Scientist: Which surface of the target does this binder cover? The target is bacterial ribose 5-phosphate isomerase B, and the design is an 89-residue minibinder.

Target sequence: MAMKVIIGADPLGFAIKEDVKKYLLSSGYEVEDITGDGPIDYYNVGYNVGKRISSGEFERGIIFCGTGMGVNIVANKFPGVYCGLCESVLTAKLCRIINNCNVLSMGGTLNGGFKAVEMAKAFMETGFSEGFSEASPEFLQKSFCCVQDIESEIFN

Starting binder: DDLADLSLDAVLSPEYGNAERKERLRTYYRSHIDRYYKNKAENQGLSPEELEEEKQANMDEVDALVDKYFDAEDEDALPILYEYFLDNF

The predicted pose of the binder on its target:
Amino acid sequence: MAMKVIIGADPLGFAIKEDVKKYLLSSGYEVEDITGDGPIDYYNVGYNVGKRISSGEFERGIIFCGTGMGVNIVANKFPGVYCGLCESVLTAKLCRIINNCNVLSMGGTLNGGFKAVEMAKAFMETGFSEGFSEASPEFLQKSFCCVQDIESEIFN
Amino acid sequence: DDLADLSLDAVLSPEYGNAERKERLRTYYRSHIDRYYKNKAENQGLSPEELEEEKQANMDEVDALVDKYFDAEDEDALPILYEYFLDNF
Repeated sequence: MAMKVIIGADPLGFAIKEDVKKYLLSSGYEVEDITGDGPIDYYNVGYNVGKRISSGEFERGIIFCGTGMGVNIVANKFPGVYCGLCESVLTAKLCRIINNCNVLSMGGTLNGGFKAVEMAKAFMETGFSEGFSEASPEFLQKSFCCVQDIESEIFN
Repeated sequence: DDLADLSLDAVLSPEYGNAERKERLRTYYRSHIDRYYKNKAENQGLSPEELEEEKQANMDEVDALVDKYFDAEDEDALPILYEYFLDNF
């Protein structure tokens, strides 16, 4: 069964969202594009994607705005959302390994489509906790549990 | 049918002869440049003409590296071209 991924973009992120969408489709992912008919404001992108990741409807999301910051801020307001704002292929990979990020955000004014696709690929293909020489999988797993404990305390 | 939507492996498939692969690789990277500058012009409220010198300089760099890879058989030109795009596009 192909992994499902939810995506969305505001006007400044829309062009690179289209490049990433083509990569996802050609790689066999099932894509839910909340902005298939055109871009919407970044806060509605973050809200709608954040809600559907938080509910467990989707395991992965990729969201885009001018810098990636606004969609990141809004998505991270939802419990169970761990959105990584990334500006490199390496950070897109490491946000998975280190932080178990389930949403990737990036900026359309900061990244071209070529780089955006490579970032999305690294994000989609990288697992959690293994492959980071600076920390053991056990340490990373414990650290993530601590993040979730903090989250639980905040949202109680 | 845009070559920019294919993987690099598909663009350079051994089913094509060298001359065809050379033009496919050139078109592949030039198409990414076209997409980048179209988006940049739209985001900055500029006409495509206002970015033409910068765009052409990058097109020339693609052409030079593609020529090095195929005509000079410089195997390093391909990863250099990839990193150039990762850094700029």

Colleague: It covers a mostly helical patch, with target residues L12, A15, D19 and K22 in one stretch, and V89, G112, G113, F114, K115 and E118 making up the rest. All the structures and outcomes here are computed predictions of the interface, not measurements.

Scientist: Each round changes the parent sequence, meaning the best binder so far. What about N43Y+F85Y+L86A? Binder N43 touches target L12, F85 rests against target F114, and L86 meets target V89, K115 and E118.

Colleague: Predicted binding is far weaker, and the binder has no reliable placement. Alanine may remove useful nonpolar contact, or the tyrosines may fit poorly, but the swaps can't be judged separately.

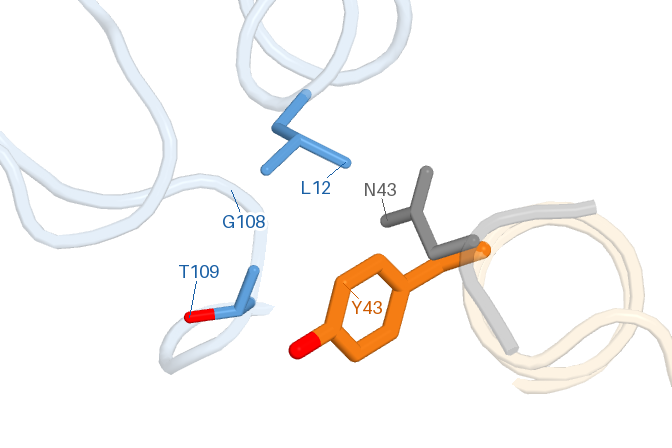
Binder swap N43Y near target L12, G108 and T109, with the old side chain gray, the new one orange and target residues blue. Only one of the repeated predictions is pictured each time, with dashes for its possible hydrogen bonds; the description keeps to bonds found in a majority of the models.

Scientist: What does L86W do alone, replacing the leucine that lies against target V89, K115 and E118?

Colleague: It is expected to reduce affinity greatly. Tryptophan keeps only the V89 contact, which suggests that its broad, rigid ring can't settle where the branched leucine does.

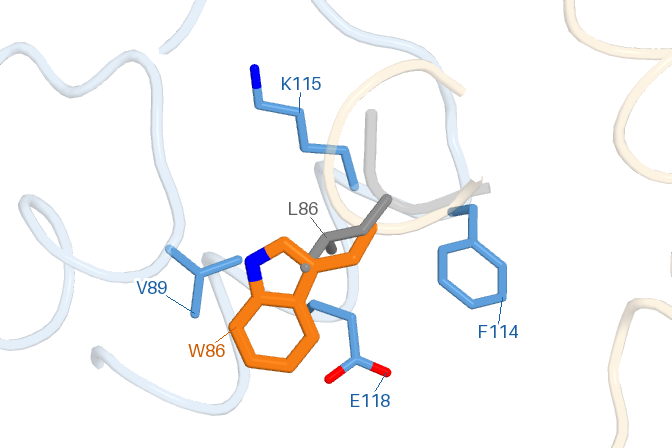
Binder swap L86W with target V89, F114, K115 and E118.

Scientist: And Y28Q+L86M+F89W? Besides that same leucine, it changes binder Y28, which touches target F114, and F89, whose backbone hydrogen-bonds to the backbone of target G112, G113 and F114.

Colleague: It ranks far worse. No dependable bound arrangement emerges, so there are no new contacts to show which swap does the damage.

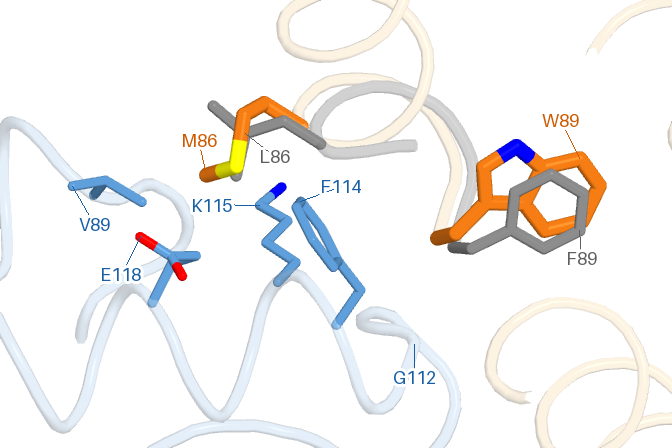
Binder swaps L86M+F89W with target V89, G112, F114, K115 and E118.

Scientist: Binder Y82, in helix 4, lies against target F114 and E118 and hydrogen-bonds to the glutamate. How does Y82M fare?

Colleague: It is predicted to weaken binding. Methionine still reaches F114 but has neither ring nor hydroxyl, and the loss of all contact with E118 is the likely cost.

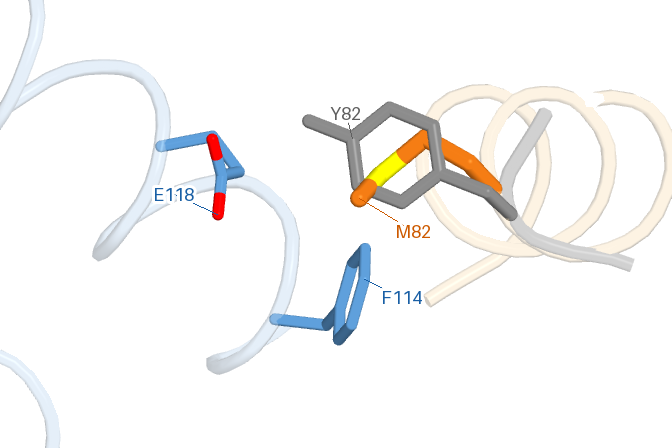
Binder swap Y82M with target F114 and E118.

Scientist: Consider Y36L+N43I+F85V. Binder Y36 covers target G112, while N43 meets target L12 and F85 meets target F114.

Colleague: Predicted binding is sharply reduced, and the complex is too uncertain to read. Replacing two aromatic rings with smaller side chains may leave gaps, though no single swap can be blamed.

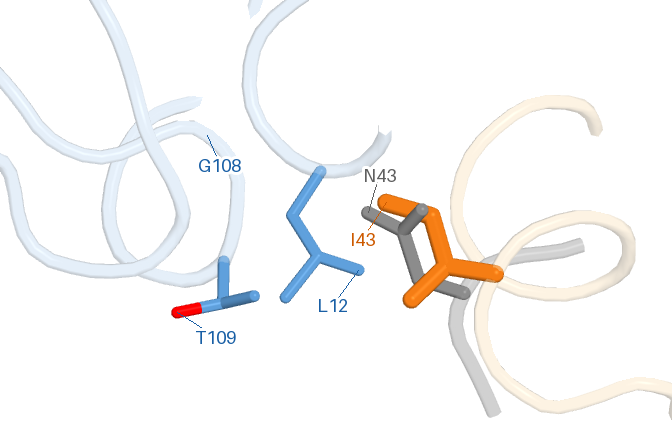
Binder swap N43I with target L12, G108 and T109.

Scientist: What about Y82F, at the tyrosine that touches target F114 and hydrogen-bonds to target E118?

Colleague: Predicted binding is essentially unchanged, so the starting design remains the parent sequence. Phenylalanine loses the hydrogen bond but touches both residues. In this particular sequence, the ring appears to be enough.

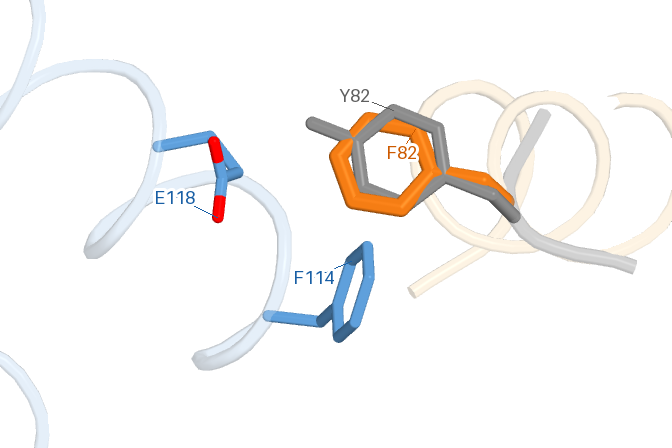
Binder swap Y82F with target F114 and E118.

Scientist: Binder H32, in helix 2, also sits against target F114. What happens with H32L?

Colleague: That ranks worse. Leucine still touches F114, so the contacts don't explain the drop. Histidine's flat shape or polarity may suit the spot.

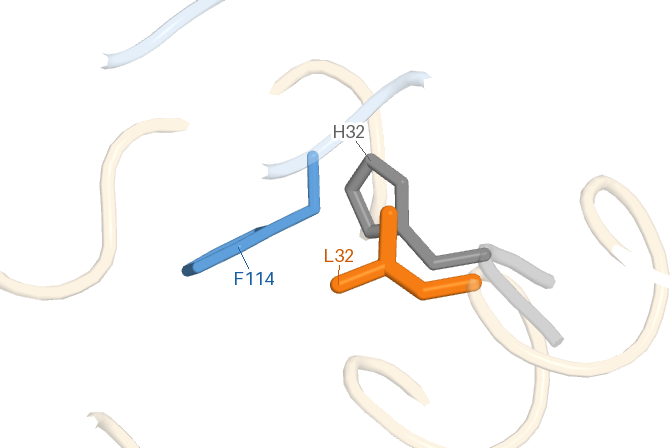
Binder swap H32L with target F114.

Scientist: How about N39H+F85M+F89H? Binder N39 touches target A15, F85 touches target F114, and F89 has those backbone bonds to target G112 through F114.

Colleague: This is predicted to strengthen binding, and it becomes the parent sequence. H39 keeps A15 and adds contact and a hydrogen bond with target D19. M85 stays against F114, and H89 keeps the backbone bonds to G113 and F114. Elsewhere, binder D5 gains a backbone hydrogen bond with target S26, binder R35 loses its salt bridge to D19, and binder N43 leaves target L12. Histidine donating a hydrogen bond to the aspartate is a plausible benefit, but the three swaps share the credit.

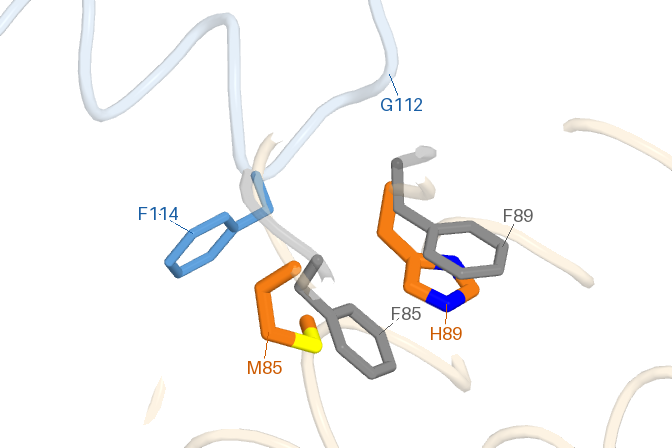
Binder swaps F85M+F89H with target G112 and F114.

Scientist: From there, what does D1N+M85K+L86V do? Binder D1 has no lasting target contact, M85 touches target F114, and L86 now meets target V89, F114, K115 and E118.

Colleague: It is expected to reduce affinity severely, and the binder can't be placed with any certainty. A charged lysine beside a phenyl ring could be costly, as could valine's shorter reach, but their effects aren't separated.

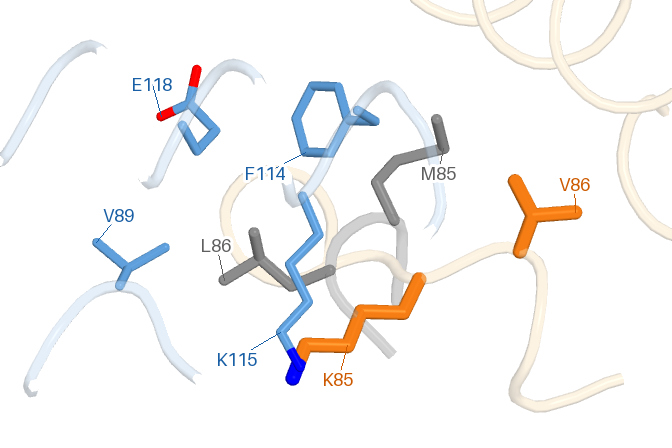
Binder swaps M85K+L86V laid onto the earlier design's pose, with target V89, F114, K115 and E118.

Scientist: And Y82F in this parent sequence? The tyrosine still contacts target F114 and E118, with its hydrogen bond to E118.

Colleague: This time predicted binding is far weaker. Phenylalanine again touches both residues without the hydrogen bond, but binder H39 also stops resting against target D19. Perhaps the hydroxyl helps hold this version in position. A swap that is neutral in one sequence can be costly in a close relative.

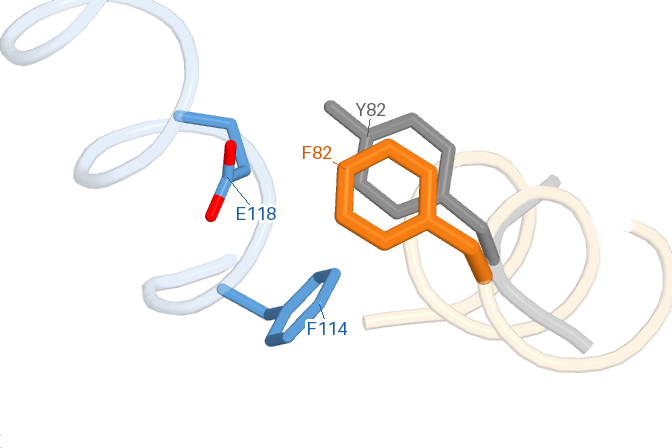
Binder swap Y82F beside target F114 and E118.

Scientist: Binder N43, in helix 2, now has no consistent partner on the target. What comes of N43L?

Colleague: It is expected to enhance affinity and is carried forward. Leucine only grazes target L12. A nonpolar neighbor may suit L12, and leucine generally favors helices more than asparagine does, but so faint a contact doesn't settle the reason.

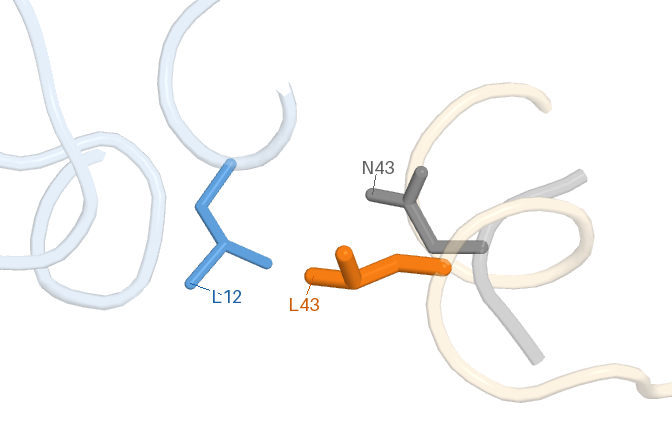
Binder swap N43L with target L12.

Scientist: What about A10E, in binder helix 1, where the alanine makes no persistent target contact?

Colleague: Predicted binding is reduced. The glutamate makes none either, so the contacts offer no explanation. An effect on the binder's own fold or charge is possible.

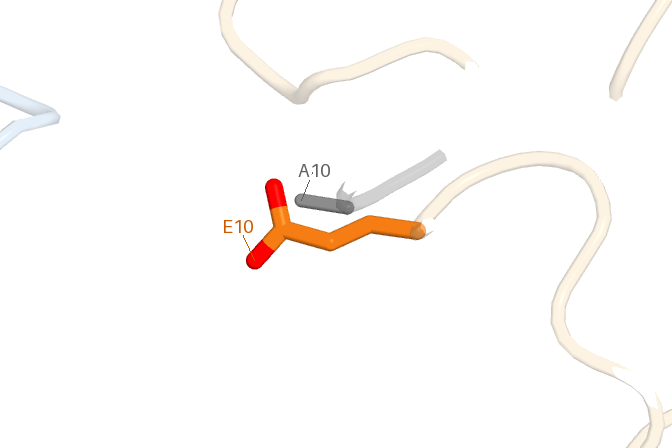
Binder swap A10E, with no target residue near enough to draw.

Scientist: Take Y28Q+Y82V+H89D. Both binder tyrosines touch target F114, Y82 also bonds to target E118, and H89 pairs with the backbone of target G113 and F114.

Colleague: That combination ranks far worse. Q28 and V82 merely brush F114, and binder H39 loses its hold on target D19. D89 touches target G112, F114 and K115 and hydrogen-bonds to the backbone of the latter two. Binder S7 gains target Y23 and K121, and binder L8 gains a backbone hydrogen bond with E118. These additions apparently can't offset the losses, among which the rings around F114 are plausible suspects.

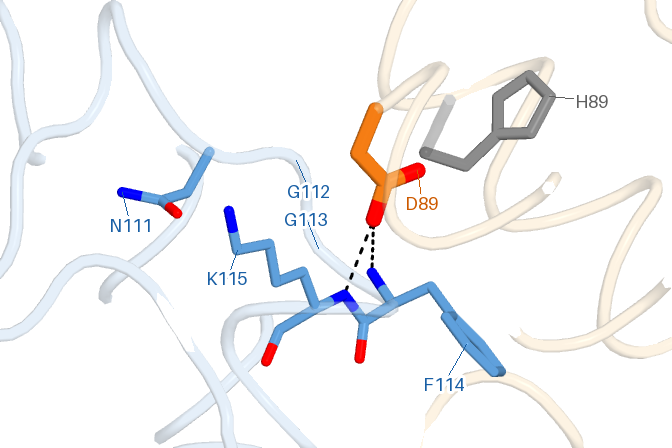
Binder swap H89D with target N111, G112, G113, F114 and K115.

Scientist: Binder Y29, in helix 2, is another ring against target F114. How does Y29M do?

Colleague: Predicted binding is improved, and the swap joins the parent sequence. Methionine keeps the F114 contact, while target K121 gains contact with binder S7 and a salt bridge with binder D9. The flexible side chain may let the binder's N-terminal region settle closer.

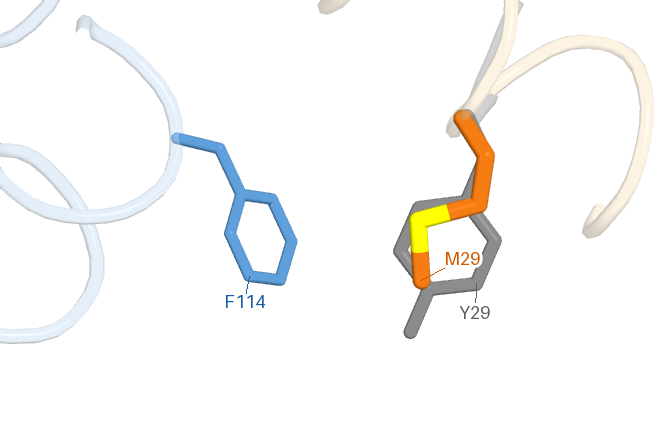
Binder swap Y29M with target F114.

Scientist: And L8F? That binder leucine, in helix 1, just skims target E118.

Colleague: It ranks about the same, so leucine stays. Phenylalanine reaches target F114 and makes a backbone hydrogen bond with E118, but the added contacts bring no evident advantage.

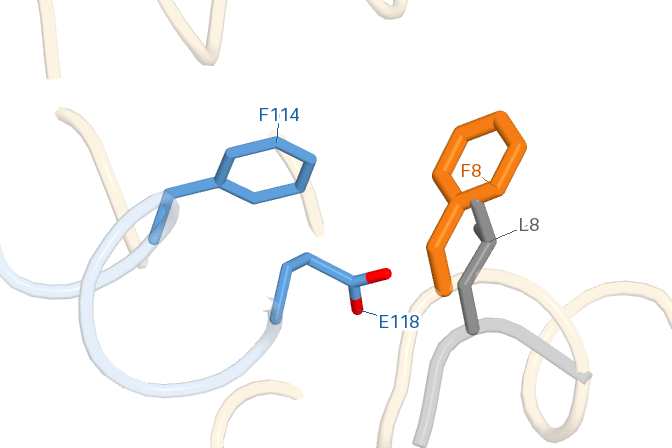
Binder swap L8F with target F114 and E118.

Scientist: What does H32W do, replacing the histidine beside target F114?

Colleague: It is predicted to weaken binding. Tryptophan spreads across target D19, G113, F114 and V117, but binder D5 loses contact with target K22, and binder S7 and D9 both lose target K121. The larger ring may nudge the N-terminal region away.

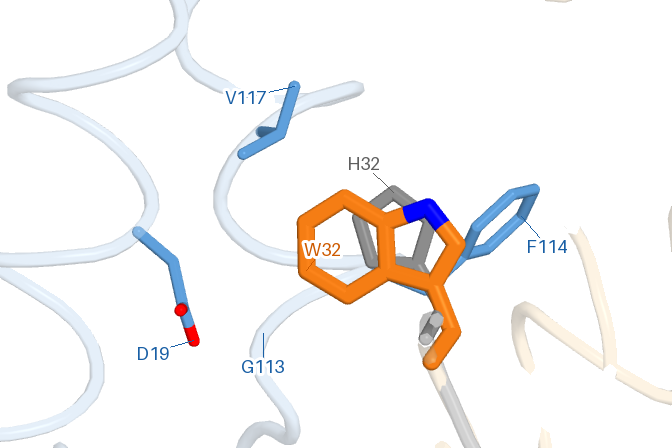
Binder swap H32W with target D19, G113, F114 and V117.

Scientist: Which design comes out best overall?

Colleague: The one carrying Y29M+N39H+N43L+F85M+F89H. It ranks far better than the start, and its interface is predicted with confidence.

Final binder: DDLADLSLDAVLSPEYGNAERKERLRTYMRSHIDRYYKHKAELQGLSPEELEEEKQANMDEVDALVDKYFDAEDEDALPILYEYMLDNH

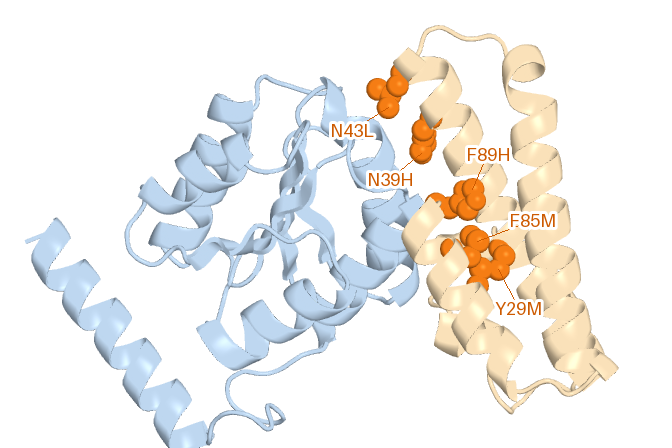
The whole final complex, with the target pale blue, the binder pale orange and side chains that differ from the start as orange spheres.

Scientist: So what does this target want from a binder?

Colleague: The predictions favor enclosing target F114 with a mix of rings and aliphatic side chains: binder Y28, M29, H32, Y82, M85 and L86. Methionine is preferred to tyrosine at 29, histidine to leucine or tryptophan at 32, and leucine to tryptophan at 86. Tyrosine is the safest choice at 82, where it also hydrogen-bonds to target E118. Support for Y28 and M85 is less direct, because those positions change only in combinations.

Around that center, the favored design lays binder Y36 over target G112 and pairs the backbone of H89 with target G113 and F114. Target D19 takes a hydrogen bond from binder H39 and a salt bridge from R35, which is present again in the final complex. At the edges, binder D5 meets target K22 and S26, binder S7 and D9 meet target K121, and leucine is preferred to asparagine at binder position 43.

The predictions disfavor tryptophan at 32 or 86, removing the ring at 82, and glutamate at 10. Combinations that shrink L86 or put a charge at 85 also fare poorly. Extra contacts alone don't ensure stronger predicted binding, so each swap needs judging across the whole interface, in the sequence that will carry it.